The surface this nanobody covers is made of helices on which hydrophobic side chains lie among arginines and acidic residues. It belongs to an RNA polymerase sigma factor 70 region 4 type 2 domain-containing protein from Mycobacteriaceae.

Target sequence: MSAFDDAALRYEAALRRLPDAHSLALRLRGAGVADEVICQYLQIEPEGLDSVLELARQKLDAELQKFPKP

Starting nanobody: QVQLVESGGGLVQAGGSLRLSCAASGITIEIYAMAWYRQDPGKQRALVARIDRRGSTNYDDSVKGRFTISRDNAKNTVHLQMNSLKPEDTAVYYCNAEDIFTKKDYWGQGTQVTVSS

Backbone model:
């Protein structure tokens, strides 16, 4: 396993620890899904998307920081 | 507080090499696309090299084969190995972190690279 494969495993593990709506938002944005479609999947108004993504990203950073340090 | 700090710039003879480093704090670069940009006086910053979260790289045509971008997620650093330098490579080089989720960018202060003939 390369350093990139290890990073992918950490990313997936962190996503699984987030609330479902936040994890879905990040997965869809990471896959390049258009904002309108993301809003349809999340059942939110377009004006709320930036706030949801910002909060989800902050939670992802926090979850990544919980992994063991060298 | 997000901070990107570049180092490794300086004066070098044409044909020489430099290795730029960018140390990040306040973010985990693992989830960011990282890049090096250059800026010439009076012009917009231009992409030099980019590396995504999975290690896929993109280079400006003028530096292909001479420059190599790399990331070290464990040390939270990004590097630009600059070989076969030319006077045309003279510029201020900036480290950039792109948050692909929010589309917000973080920028370093820049480091001067000067290549003499």
């Amino acid at each position: 396993m390369s350093a990139f494969d290890d990073a992918a495993l950490r990313y997936e593990a962190a996503l699984r620890r987030l609330p479902d709506a936040h994890s879905l938002a990040l997965r869809l944005r990471g896959a390049g899904v258009a904002d309108e479609v993301i809003c349809q999947y999340l059942q939110i108004e377009p004006e709320g998307l930036d706030s949801v993504l910002e909060l989800a990203r902050q939670k992802l950073d926090a979850e990544l920081q919980k992994f063991p340090k060298p | 507080q997000v901070q990107l700090v570049e180092s490794g710039g300086g004066l070098v003879q044409a044909g020489g090499s430099l290795r730029l480093s960018c140390a990040a704090s306040g973010i985990t670069i693992e989830i960011y696309a990282m890049a090096w940009y250059r800026q010439d006086p009076g012009k917009q910053r231009a992409l030099v090299a980019r590396i995504d979260r999975r290690g896929s790289t993109n280079y400006d045509d003028s530096v292909k084969g001479r420059f190599t971008i790399s990331r070290d997620n464990a040390k939270n650093t990004v590097h630009l190995q600059m070989n076969s330098l030319k006077p045309e490579d003279t510029a201020v080089y900036y480290c950039n972190a792109e948050d692909i989720f929010t589309k917000k960018d973080y920028w370093g202060q820049g480091t001067q690279v000067t290549v003499s003939s």

Nothing here has been assayed: structures and effects on binding alike are model predictions. Residues are numbered sequentially along each chain, without an antibody numbering scheme. Each design mutates the incumbent, the best nanobody so far, and is compared with it.

## Design 1: position 31

Ile31→Val, in CDR1, is expected to reduce affinity. Isoleucine rests against the target's Leu60, Asp61 and Leu64. Valine, one carbon shorter, may cover them less well, though the variant cannot be placed reliably.

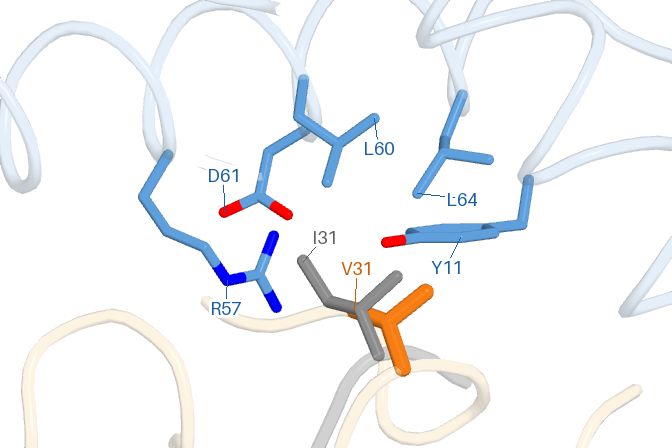
Ile31→Val, with the old side chain gray, the new one orange, and target residues including Leu60, Asp61 and Leu64 blue. Each close-up shows one of several predicted models, with close polar atoms joined by dashes; only those that persist from model to model count as bonds in the text.

## Design 2: position 53

Arg53→Met, in CDR2, is expected to leave affinity about the same. The arginine only grazes the target's Tyr11, so there may be little to lose. The variant's pose is uncertain, and the incumbent stays.

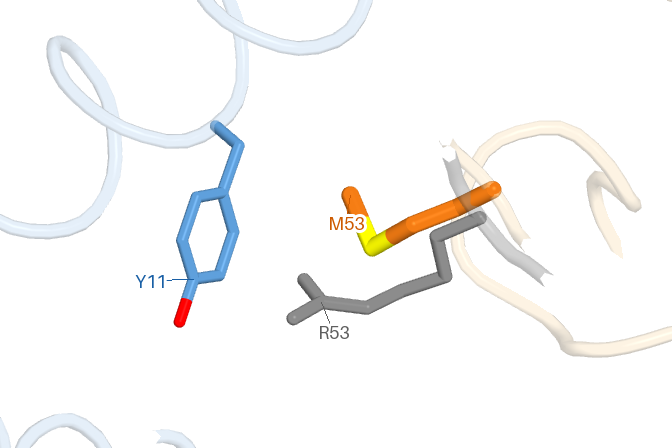
Arg53→Met beside target Tyr11.

## Design 3: position 101

With Phe101→Leu, in CDR3, a weaker binder is expected. Phenylalanine touches the target's Tyr11, Leu26, Arg29, Arg57 and Leu60, with a backbone hydrogen bond to Arg29. No dependable pose emerges for leucine, which probably cannot fill the space of a broad ring.

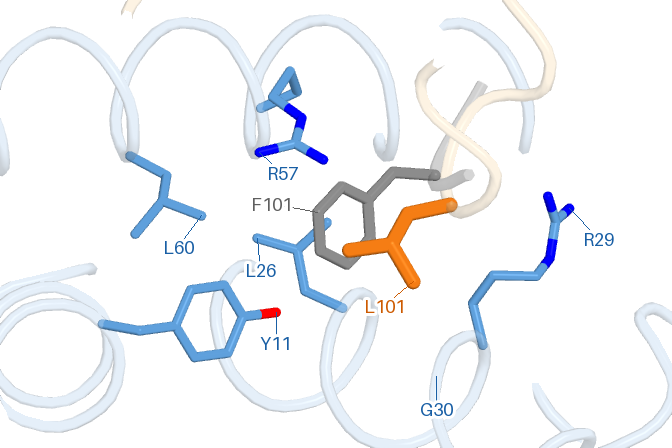
Phe101→Leu among target Tyr11, Leu26, Arg29, Arg57 and Leu60.

## Design 4: position 102

Thr102→Trp is expected to lower affinity. This CDR3 threonine lies against the target's Leu53 and Glu54. The rigid indole may be too bulky there, although the variant's placement is too uncertain to tell.

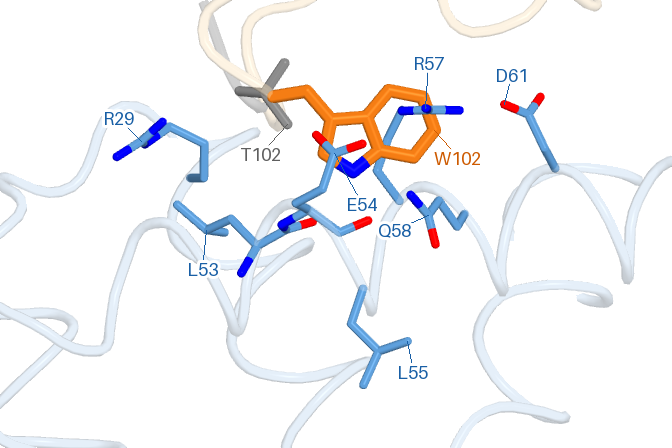
Thr102→Trp laid onto the earlier pose, near target Leu53, Glu54 and Arg57.

## Design 5: position 31

Ile31→Thr is expected to enhance affinity greatly, and becomes the incumbent. Isoleucine's packing gives way to a hydrogen bond with the target's Arg57. The nanobody's Tyr32 and Thr102 now also pack against Arg57, Lys103 settles against target Arg29, and Asp99 no longer sits near the like-charged target Glu54. Threonine is about the size of valine, so its hydroxyl is the likely difference.

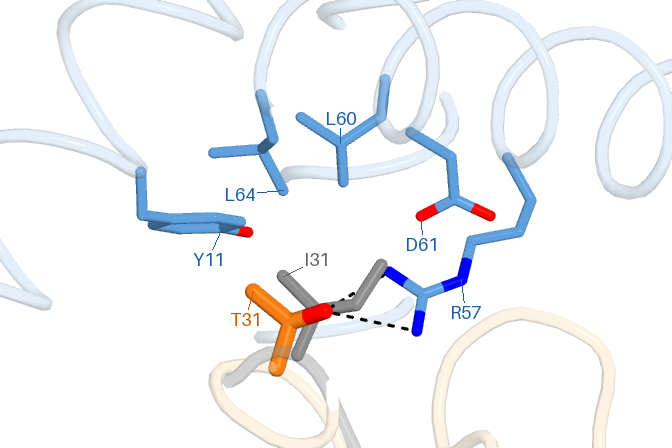
Ile31→Thr near target Arg57, Leu60, Asp61 and Leu64.

## Design 6: position 53

Arg53→Met, now alongside Thr31, is expected to give a stronger binder and is carried forward. Both side chains pack against the target's Tyr11, so contacts alone do not explain the gain. Uncharged methionine may suit the ring better once CDR1 holds the loop in reach; a mutation's value can depend on its background.

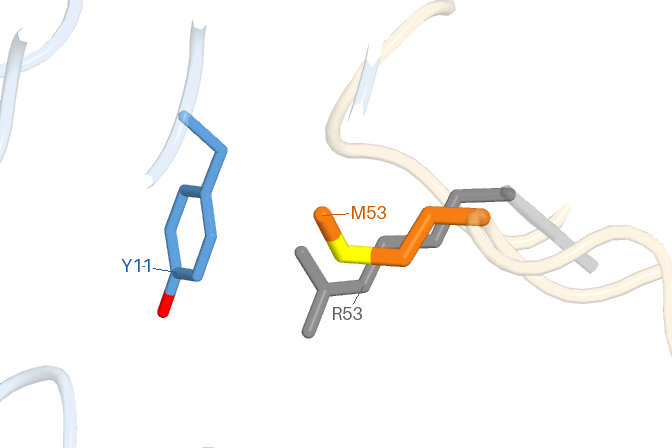
Arg53→Met beside target Tyr11.

## Design 7: positions 29, 53, 98 and 103

Ile29→Val/Met53→Ile/Glu98→Leu/Lys103→Arg is expected to reduce affinity. Arg103 gains a salt bridge to the target's Asp35, but Ile53 loses target Tyr11, and the nanobody's Glu30 stops packing against target Ala7 and Arg10. Nanobody positions 29 and 98 make no lasting contact before or after. The lost packing may outweigh the bridge.

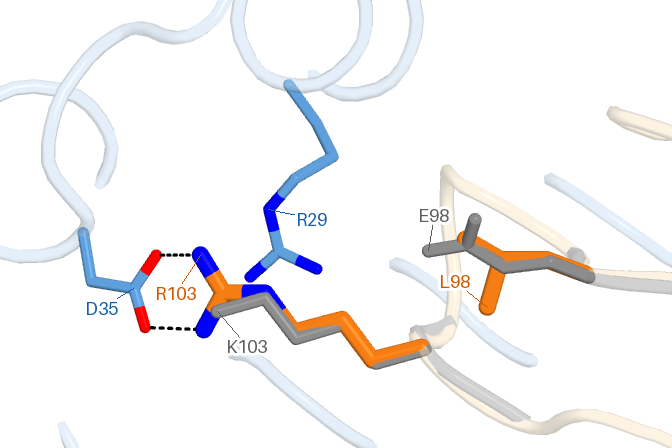
Lys103→Arg and Glu98→Leu, with target Arg29 and Asp35.

## Design 8: positions 30, 32, 101 and 103

A much weaker binder is expected from Glu30→Phe/Tyr32→Glu/Phe101→Asp/Lys103→Asn. The nanobody adopts a different pose, in which Glu32 and Asp101 both pair with the target's Arg57, and Asn103 reaches target Ala7 and Tyr11. Glu30's salt bridge to target Arg10 and most of Phe101's packing disappear, and the new charge pairs appear to be poor compensation.

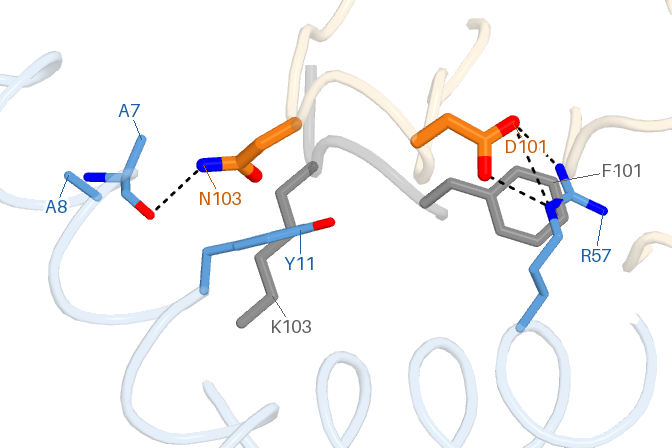
Phe101→Asp and Lys103→Asn, with the old binder laid onto the new pose near target Ala7, Tyr11 and Arg57.

## Design 9: positions 51, 54, 102 and 103

Ile51→Leu/Arg54→Asp/Thr102→Leu/Lys103→Arg is expected to enhance affinity, making this the incumbent. In CDR2, Leu51 gains contact with the target's Phe4, which Asp54, like the arginine before it, only brushes. Leu102 adds target Leu53 to its contacts with Glu54 and Arg57, and Arg103 bridges to target Asp35. Glu30 loses its packing against target Arg10 but keeps the salt bridge. The added hydrophobic contact and charge pairing plausibly help, but no mutation can be credited alone.

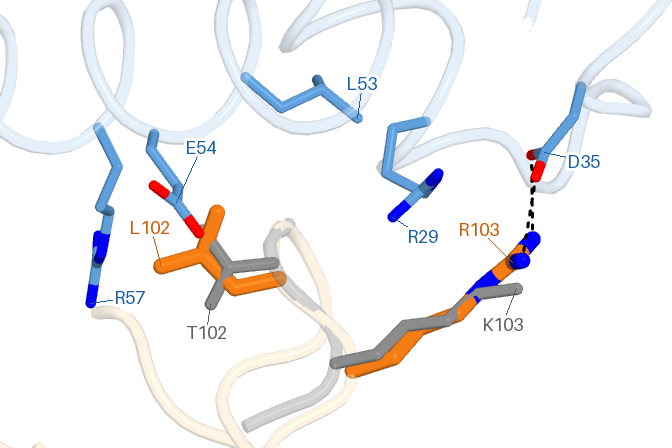
Thr102→Leu and Lys103→Arg, with target Arg29, Asp35, Leu53, Glu54 and Arg57.

## Design 10: positions 52, 54, 99 and 102

Asp52→Gly/Asp54→Val/Asp99→Gly/Leu102→Arg is expected to reduce affinity sharply. The CDR2 aspartates only skim the target's Phe4, but Asp99 forms a salt bridge with target Arg57, and Leu102 packs against it. Removing that acid while adding a positive charge nearby could be costly, though no reliable pose confirms this.

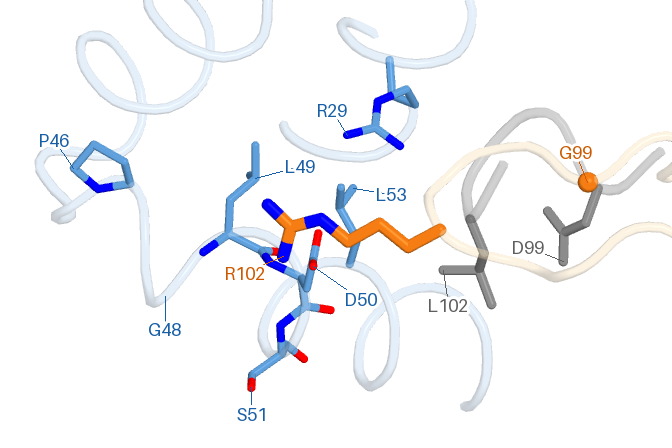
Leu102→Arg and Asp99→Gly laid onto the earlier pose, with target residues including Arg29, Asp50 and Leu53.

## Design 11: positions 32, 52, 54 and 102

Tyr32→His/Asp52→Asn/Asp54→Phe/Leu102→Arg is expected to be a far weaker binder. Tyr32 and Leu102 both lie against the target's Arg57, the tyrosine also hydrogen bonding to it. Replacing both may unsettle that site, but the new contacts are uncertain.

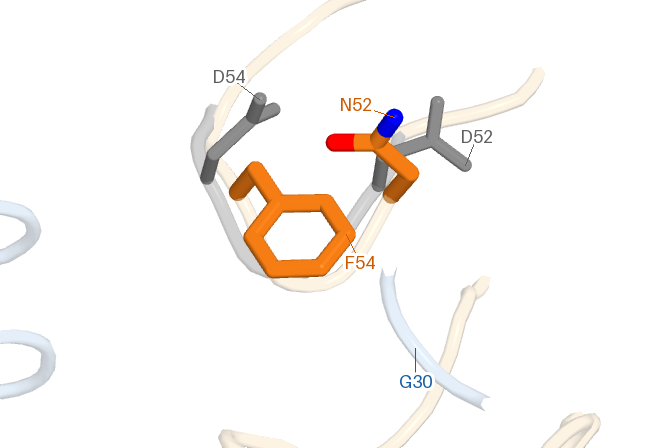
Asp54→Phe and Asp52→Asn laid onto the earlier pose, with target Gly30.

## Design 12: position 31

For Thr31→Trp, affinity is expected to be essentially unchanged. Tryptophan spreads over the target's Ala7, Arg10, Tyr11 and Leu64 and has a backbone hydrogen bond with Arg57. Meanwhile, Glu30 loses its packing against target Ala7, and Tyr32 against target Arg57. Gains and losses seem to cancel, and Thr31 stays.

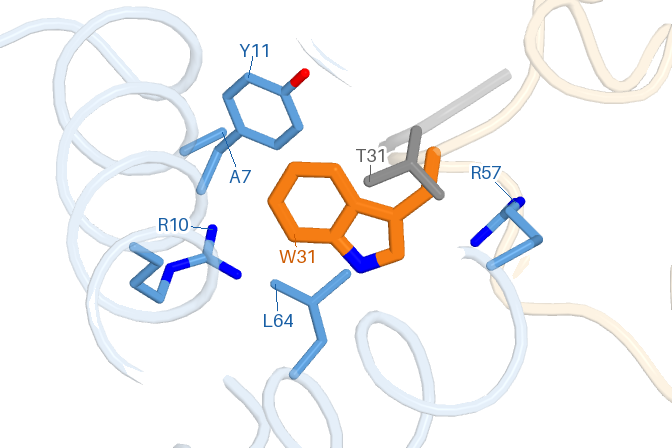
Thr31→Trp among target Ala7, Arg10, Tyr11, Arg57 and Leu64.

## Design 13: position 32

Tyr32→Glu, in CDR1, is expected to weaken binding. A salt bridge with the target's Arg57 replaces tyrosine's hydrogen bond and packing. Since the nanobody's Asp99 already pairs with that arginine, a second acid may offer less than a ring that both packs and hydrogen bonds.

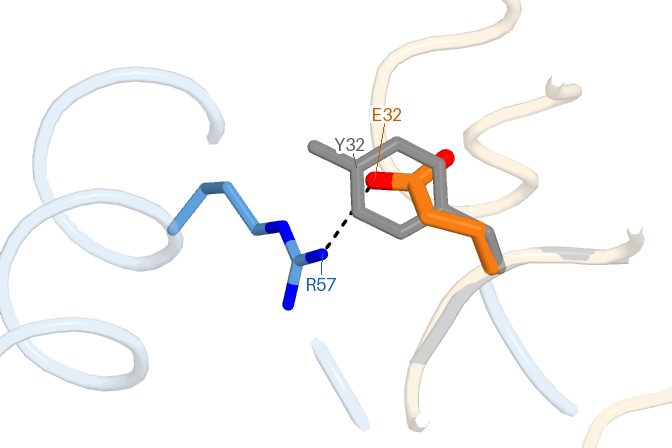
Tyr32→Glu beside target Arg57.

## Design 14: positions 32, 54, 55 and 103

A large drop in affinity is expected from Tyr32→Phe/Asp54→Tyr/Gly55→Ala/Arg103→Ser. Phe32 still packs against the target's Arg57 but lacks the hydrogen bond. Ser103 loses the bridge to target Asp35 and hardly reaches target Arg29. Tyr54 finds target Tyr11, while Ala55 makes no lasting contact. The lost polar interactions are likely contributors.

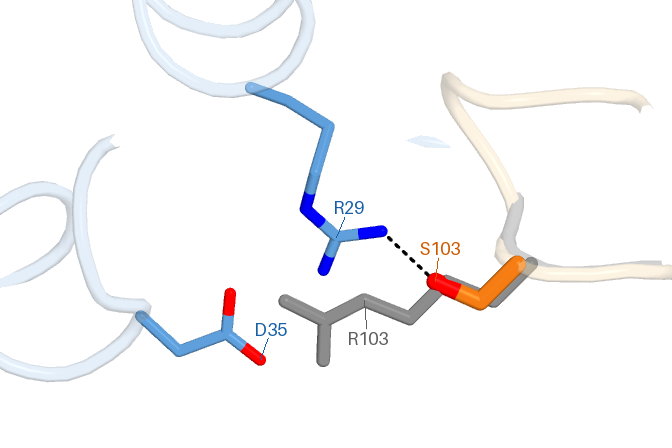
Arg103→Ser near target Arg29 and Asp35.

## Design 15: positions 31, 52, 55 and 99

Thr31→Lys/Asp52→Ser/Gly55→Trp/Asp99→Tyr is expected to reduce affinity greatly. It replaces two partners of the target's Arg57, Thr31 and Asp99, and two residues that graze target Phe4. The pose is unresolved, but adding a lysine and removing an acid beside an arginine is plausibly unfavorable.

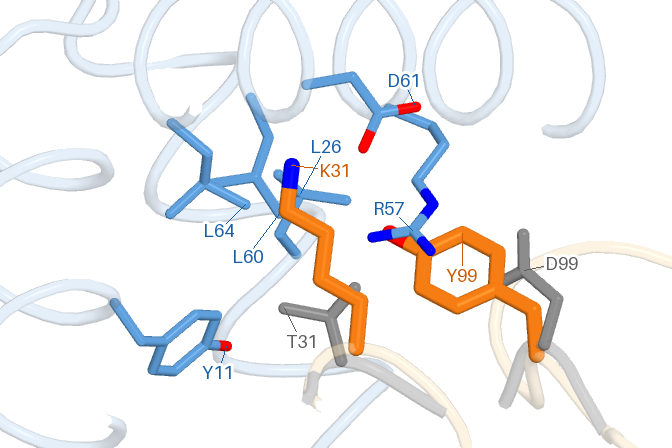
Thr31→Lys and Asp99→Tyr laid onto the earlier pose, near target Tyr11, Arg57 and Leu60.

## Design 16: positions 30, 31, 54 and 99

Glu30→Leu/Thr31→Asn/Asp54→Ser/Asp99→Tyr is expected to be a much weaker binder. The acids that pair with the target's Arg10 and Arg57 are both removed, along with Thr31. Losing those salt bridges may be responsible, although the variant has no trustworthy pose.

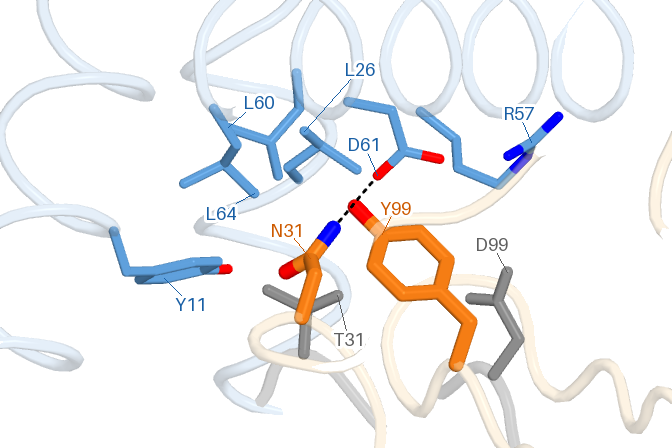
Thr31→Asn and Asp99→Tyr near target Tyr11, Arg57 and Leu60.

## What the target asks of a binder

The best overall is design 9, carrying Ile31→Thr/Ile51→Leu/Arg53→Met/Arg54→Asp/Thr102→Leu/Lys103→Arg. It is expected to be a far stronger binder than the starting nanobody, and its interface is predicted with confidence.

Final nanobody: QVQLVESGGGLVQAGGSLRLSCAASGITIETYAMAWYRQDPGKQRALVARLDMDGSTNYDDSVKGRFTISRDNAKNTVHLQMNSLKPEDTAVYYCNAEDIFLRKDYWGQGTQVTVSS

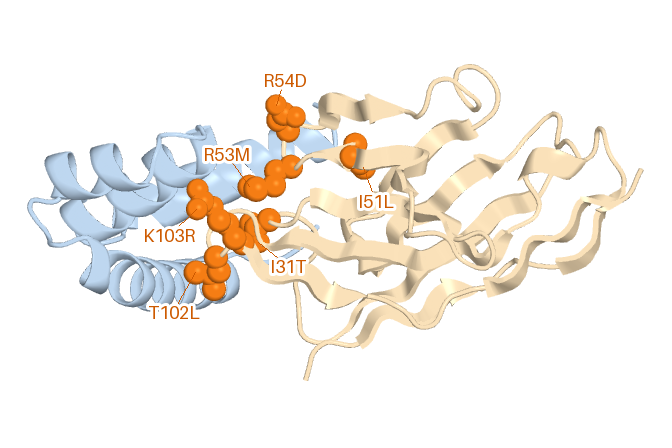
The whole final complex, with the target pale blue, the nanobody pale orange, and side chains that differ from the start as orange spheres.

The predictions favor surrounding the target's Arg57 with complementary partners: a hydrogen bond from nanobody position 31, where threonine serves and tryptophan does about as well, tyrosine at 32 and an acid at 99. They favor an aromatic ring at 101, against the target's Tyr11, Leu26 and Arg29, and methionine at 53, against Tyr11.

With less certainty, since these positions change in groups, they favor Glu30 for target Arg10, Arg103 for target Asp35, Leu102 for target Leu53, and Leu51, alongside framework Arg71, for target Phe4.

They disfavor valine at 31, leucine at 101, tryptophan at 102 and trading Tyr32 for an acid. Every combination that removes Asp99 or puts arginine at 102 is also predicted to bind far more weakly, so both are best avoided.